Scientist: The target is an unannotated protein from Actinomycetota, possibly just one domain of it: MRVVLDTNVFVSAAIQNGASHQIVDHLIRDNSDELVICYEILSELRDVLVSRPRLRKWISLDDAELYVEMIQLRFNFVPNPTDIIPISRDSDDDFILALAQRERADYVVSGDKDLLVLQIPELSIVTPAEFVTILKRNS

The starting binder is a nanobody, numbered sequentially along its chain: QVQLQESGGGLVQPGGSLRLSCAASGDTRLLYDYGWYRQSPGKQRELVATIDVLYFTYHVYSVKGRFTISRENAKNAWYLQMNSLKPEDTGVYYCHAVDIFQRESWGQGTQVTVSS

Predicted structure:
């Protein structure tokens, strides 16, 4: 499967041992599924994990930078999307959709209800919990 | 290449405690998952506990509440604190590490014996 993760999925995976962590852990450990990612997503992840002081309760600055570096080293990156069509109520959601459609992803994983209500041909938009269920069914 | 060395094994009475240590050397920067396995006589090597680069842990059911895995990134080391030891915990304990490219490293093992 080819999957796009919303930036908040990576953030949740770094600080909570839940569905988002299981998804990112699966993608790091197993080559059977492909992460679709661009440098804009990595940059947003770095800004959140490094710049927010309250995250230090769960992850040190050094560990946050290591986590981001590991994602950068582990995965292949595609170009940032440039011709973004406004489909949703939020330009950040339009960015994720443009990436997923250009790259012909099978899934977008997000907790954002504005994404989850969208019906896009050949693209499934699911929560982290729903995607964990899909991973278990296909294993 | 990554090299792992266990220490802290020994003989202990039932109900006693031991702390195992694993020291890693070499190219440790890409290690993603750190673990302890054990092998009882006549049995296959089995997982005991893991801790990852984000310090999330897993313990198998038979040791949950008695054993605690921990990690010190600055020392390239991880540990298994073993409390309330039982005779069935007897075996050779191996430290284990996996990097982000699924390359595995194993220690040589340290004997743990729980005997009356």
């Amino acid at each position: 499967m080819r999957v796009v993760l919303d930036t908040n999925v990576f953030v949740s995976a770094a600080i909570q041992n839940g569905a988002s962590h299981q998804i990112v852990d699966h993608l790091i450990r197993d080559n059977s599924d492909e992460l679709v990612i661009c440098y804009e997503i990595l940059s947003e992840l770095r800004d959140v994990l490094v710049s927010r002081p309250r995250l230090r309760k769960w992850i040190s600055l050094d560990d946050a930078e290591l986590y981001v570096e590991m994602i950068q080293l582990r995965f292949n990156f595609v170009p940032n999307p440039t011709d973004i069509i406004p489909i949703s109520r939020d330009s950040d959601d339009d960015f994720i959709l443009a990436l997923a459609q250009r790259e012909r992803a099978d899934y977008v994983v997000s907790g954002d209800k504005d994404l989850l209500v969208l019906q896009i041909p050949e693209l499934s938009i699911v929560t982290p919990a729903e995607f964990v269920t899909i991973l278990k069914r296909n294993s | 290449q990554v090299q792992l060395q266990e220490s802290g094994g020994g003989l202990v009475q039932p109900g006693g405690s031991l702390r195992l240590s694993c020291a890693a050397s070499g190219d440790t920067r890409l290690l993603y998952d750190y673990g302890w396995y054990r092998q009882s006589p006549g049995k296959q090597r089995e997982l005991v506990a893991t801790i990852d680069v984000l310090y999330f842990t897993y313990h198998v059911y038979s040791v949950k509440g008695r054993f605690t895995i921990s990690r010190e990134n600055a020392k390239n080391a991880w540990y298994l604190q073993m409390n309330s030891l039982k005779p069935e915990d007897t075996g050779v304990y191996y430290c284990h590490a996996v990097d982000i490219f699924q390359r595995e490293s194993w220690g040589q093992g340290t004997q743990v014996t729980v005997s009356s």

Where does it sit?

Colleague: On a mostly helical surface, where the target's hydrophobic A14, I15, I28, L66, Y67 and M70 mix with H21 and the charged D25, R29, E69 and R74. Every structure and binding change here is a computed prediction, not an observation.

Scientist: With that design as the baseline, does I100Y make a weaker binder?

Colleague: Yes, much weaker, the model predicts. I100 in CDR3 nestles against the target's I28, M70 and R74, with a backbone hydrogen bond to R74. The mutant has no reliable pose, perhaps because the ring is too bulky there.

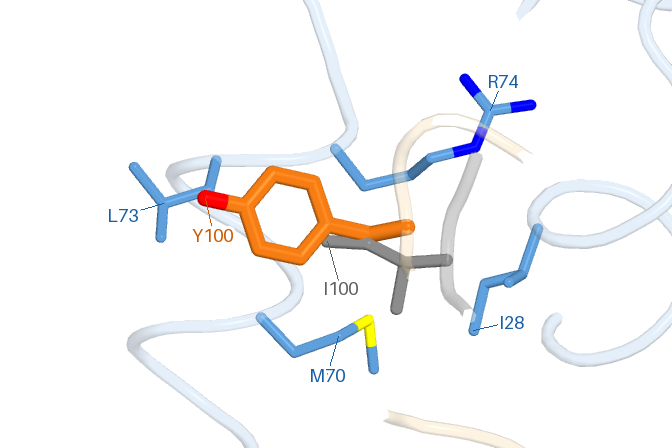
I100Y near the target's I28, M70 and R74, with the old side chain gray, the new one orange and target residues blue. Throughout, dashed lines are the polar contacts of just the one model drawn; the discussion ignores those that don't recur across predictions.

Scientist: Would you keep F56T or drop it?

Colleague: Drop it; predicted binding suffers badly. F56 in CDR2 lies across the target's A14 through N17 and H21. Threonine is probably too small to cover that patch, and no convincing pose emerges.

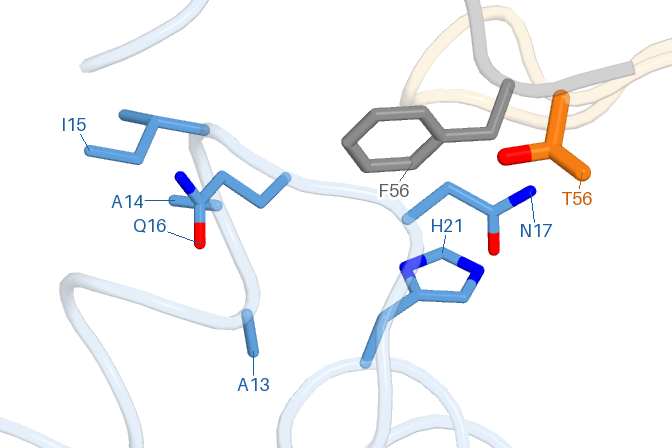
F56T beside the target's A13 through N17 and H21.

Scientist: Is the Q102G mutant stronger or weaker than the baseline?

Colleague: Neither; it is predicted to bind about equally. Q102 in CDR3 hydrogen-bonds to the backbone of target I28 and rests on target R29. Glycine holds no lasting contact, so those interactions seem dispensable. Glutamine stays.

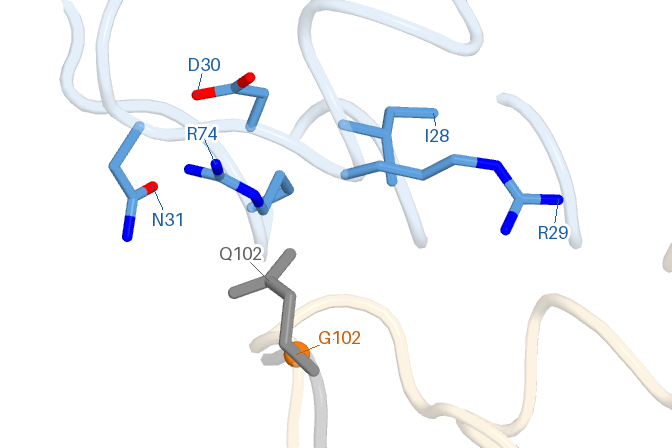
Q102G near the target's I28 through N31.

Scientist: Assume F56Y is introduced. Is binding predicted to drop?

Colleague: Yes, steeply. Tyrosine only adds a hydroxyl to the ring covering the target's A14 through N17, yet the model cannot place the mutant confidently. That hydroxyl may lack room or a partner.

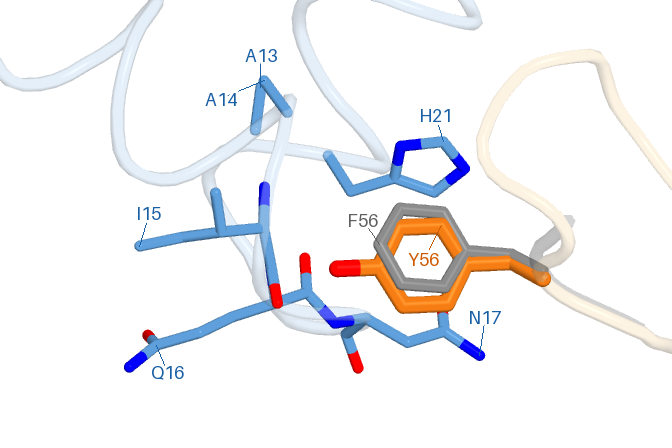
F56Y laid onto the earlier design's pose, beside the target's A13 through N17 and H21.

Scientist: Would D33S be a step backward?

Colleague: No, more like standing still in the predictions. D33 in CDR1 packs against target R29 and forms a salt bridge with it. Serine offers a hydrogen bond instead, which apparently suffices. The baseline keeps aspartate.

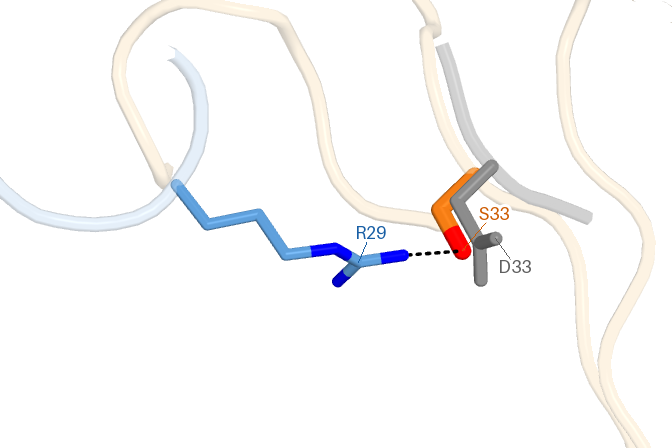
D33S beside the target's R29.

Scientist: Does F56H weaken the binder?

Colleague: Yes, greatly, as modelled. Histidine is flat like phenylalanine but smaller and more polar, and gives no dependable pose. With threonine and tyrosine also failing, the patch around target A14 and I15 seems to favor a purely hydrophobic ring.

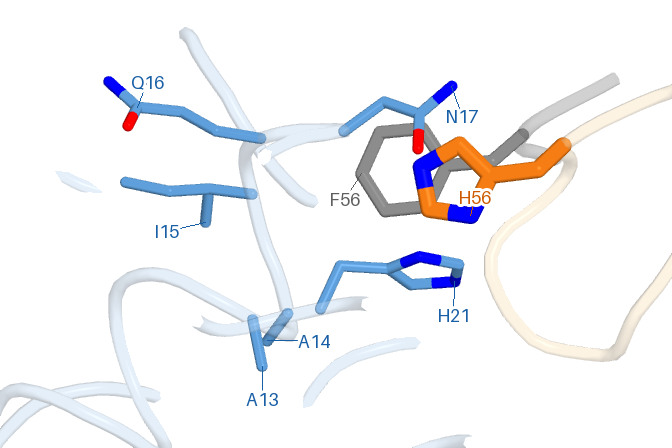
F56H beside the target's A13 through N17 and H21.

Scientist: Keep Q102N or drop it?

Colleague: Either way; predicted binding hardly shifts, so glutamine remains. The shorter amide still leans on target R29, and hydrogen-bonds to its backbone instead of I28's.

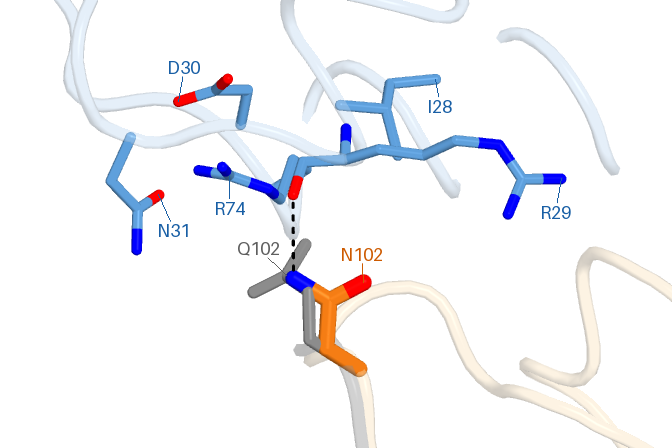
Q102N near the target's I28 through N31.

Scientist: Which describes D52N, stronger or weaker?

Colleague: Stronger, by prediction, and it becomes the baseline. D52 in CDR2 hydrogen-bonds to target H21 but sits near the equally negative target D25. Asparagine keeps the bond without the charge, which plausibly eases repulsion in this design.

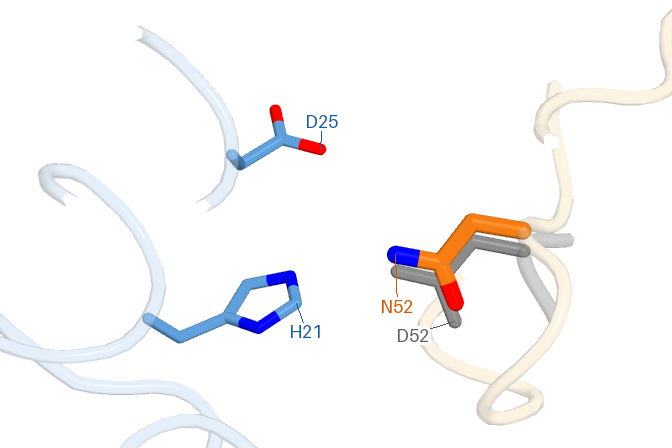
D52N beside the target's H21 and D25.

Scientist: Suppose we add Q102R. Does predicted binding fall?

Colleague: Yes, so it is left out. Glutamine here hydrogen-bonds to target N31 and the I28 backbone. Arginine trades those for a bond to the backbone of target R29, still packing on that residue. Since glycine is tolerated, I suspect the positive charge beside R29 more than the lost bonds.

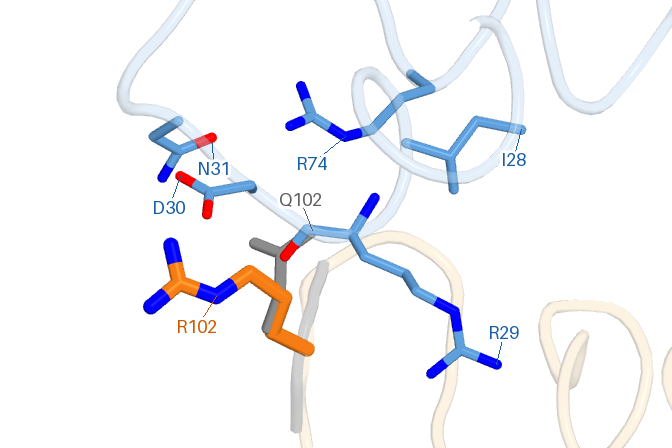
Q102R near the target's I28 through N31 and R74.

Scientist: Is F101M a step backward?

Colleague: Yes, computed binding worsens sharply. F101 in CDR3 only grazes the target's L73 and R74, and methionine makes no persistent contact. That hardly explains so large a loss; perhaps the ring supports the loop's shape.

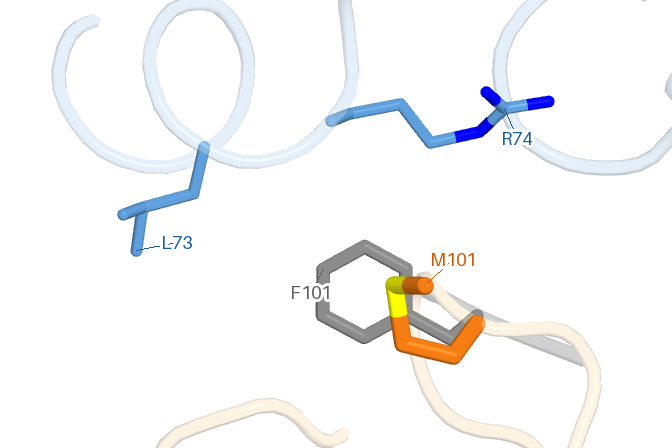
F101M near the target's L73 and R74.

Scientist: Can you tell me whether L30Y makes a weaker binder?

Colleague: Stronger, in fact, according to the model, so it joins the baseline. L30 in CDR1 just brushes the target's M70 and L73. Tyrosine packs against both and against E69, to which it also hydrogen-bonds. The longer reach and polar tip seem to outweigh binder V53 losing touch with target L66.

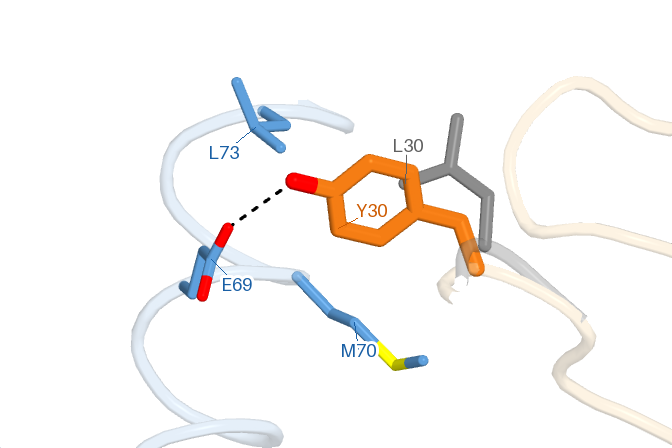
L30Y beside the target's E69, M70 and L73.

Scientist: What about the reversal N52D, keep or drop?

Colleague: Either way; predicted binding is about level, and asparagine stays. The hydrogen bond to target H21 persists, while the like charge near D25 returns. So asparagine's advantage appears to depend on context, perhaps mattering less with binder Y30 present.

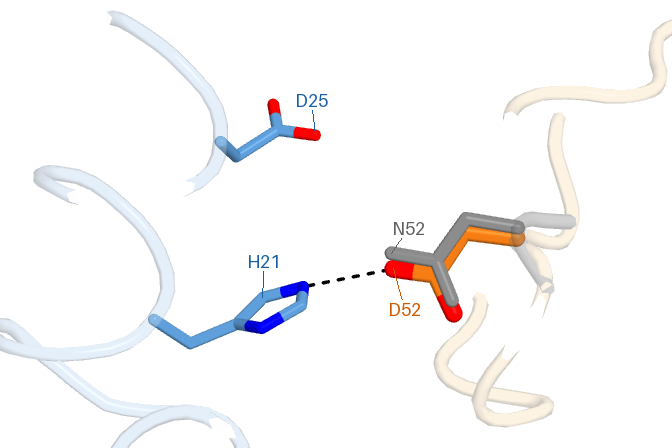
N52D beside the target's H21 and D25.

Scientist: Is Y34R stronger or weaker than the baseline?

Colleague: A stronger binder in the predictions, and it is carried forward. Neither side chain at this position by CDR1 steadily touches the target. Elsewhere, binder V53 regains target L66, and binder Q102 hydrogen-bonds to the backbone of target R29. The effect is presumably indirect, perhaps through loop positioning.

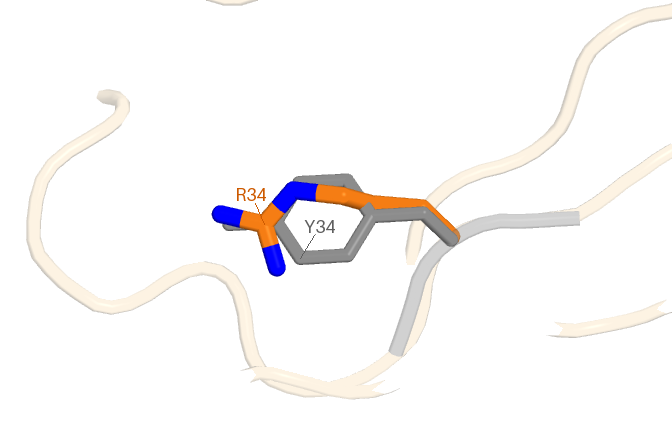
Y34R, with no target residue close enough to be drawn.

Scientist: With L54I, is binding predicted to drop?

Colleague: Yes, by a lot. L54 in CDR2 fits against the target's A14 and Y67. Isoleucine keeps those and adds H21, but the interface rearranges. Binder R29 and Y30 leave target L66, and Y30 loses its bond to E69. Binder Y32 meets target M70, and binder R71 and N73 engage target D63, evidently without compensating. Branching nearer the backbone may shift the whole fit.

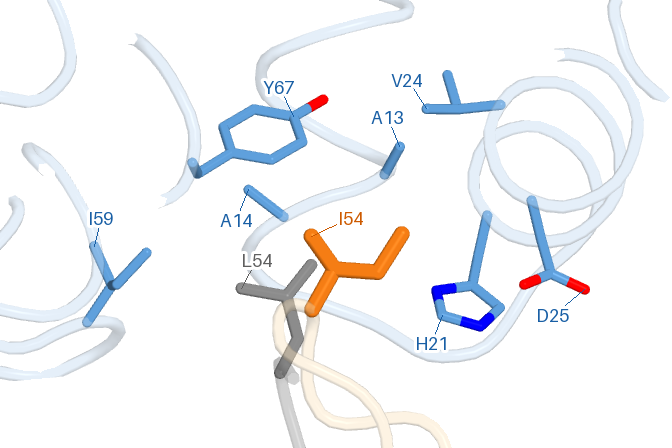
L54I among the target's A14, H21 and Y67.

Scientist: Would Y55F set the binder back?

Colleague: Yes, predicted binding worsens greatly. Y55 in CDR2 scarcely reaches target D63, whereas phenylalanine packs on it. Again binder R71 and N73 engage D63, while CDR1 loses its L66 packing and the Y30 hydrogen bond to E69. Why removing a hydroxyl causes that shift is unclear.

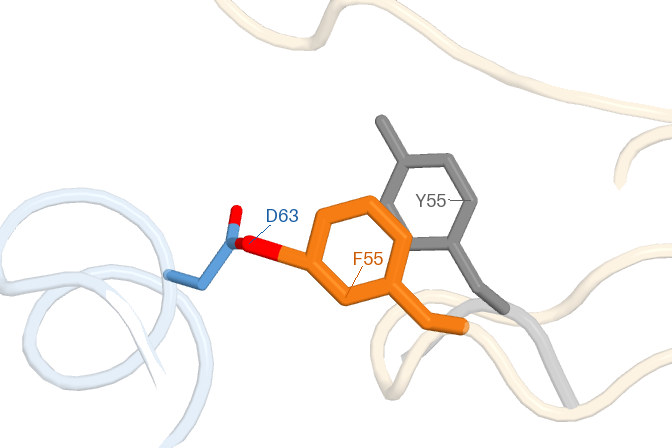
Y55F beside the target's D63.

Scientist: Does N52L make a weaker binder?

Colleague: Yes, far weaker in the model. Leucine cannot hydrogen-bond to target H21 and only skims it and target R29. Binder F56 gains contact with the target's I59 and D63, and binder Y32 with M70, but the same CDR1 contacts with L66 and E69 vanish. The bond to H21, which both aspartate and asparagine supply, probably helps hold the pose.

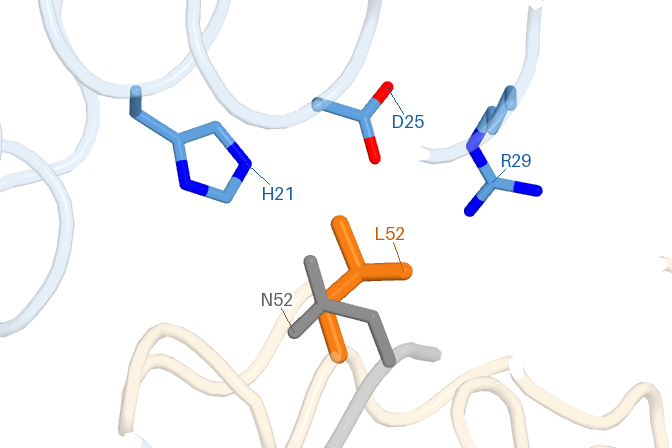
N52L near the target's H21, D25 and R29.

Scientist: Which design comes out best overall?

Colleague: L30Y+Y34R+D52N, predicted to bind far better than the start, with a confidently modelled interface: QVQLQESGGGLVQPGGSLRLSCAASGDTRYLYDRGWYRQSPGKQRELVATINVLYFTYHVYSVKGRFTISRENAKNAWYLQMNSLKPEDTGVYYCHAVDIFQRESWGQGTQVTVSS

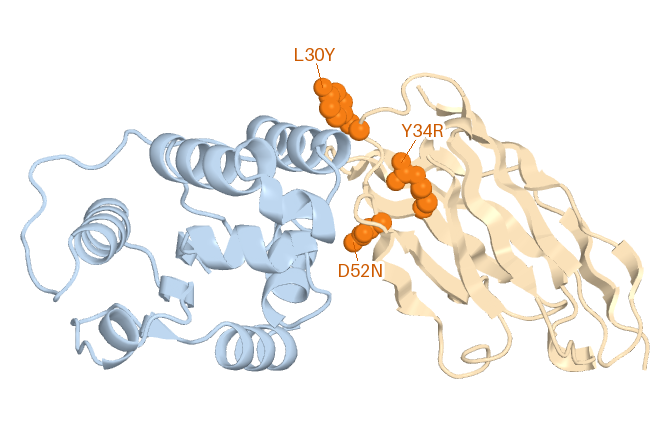
The whole final complex, with the target pale blue, the binder pale orange and side chains that differ from the start as orange spheres.

Scientist: So what does this target want from a binder?

Colleague: The predictions favor closely fitted hydrophobic side chains: phenylalanine at binder position 56 over target A14 through N17, leucine at 54 against A14 and Y67, and isoleucine at 100 against M70 and R74. Position 52 needs a hydrogen-bonding partner for target H21, with asparagine at least as good as aspartate. Tyrosine at 30 suits the target's L66, E69, M70 and L73. Binder R29, Y32 and V53 also contribute contacts, though no mutant tests them.

The model also prefers R34, Y55 and F101 despite little or no direct contact, while positions 33 and 102 tolerate the small neutral replacements tried. It disfavors polar groups at 56, a bulky ring at 100, isoleucine at 54, leucine at 52 and arginine at 102. Avoid gaining new contacts at the cost of CDR1's hold on target L66 and E69.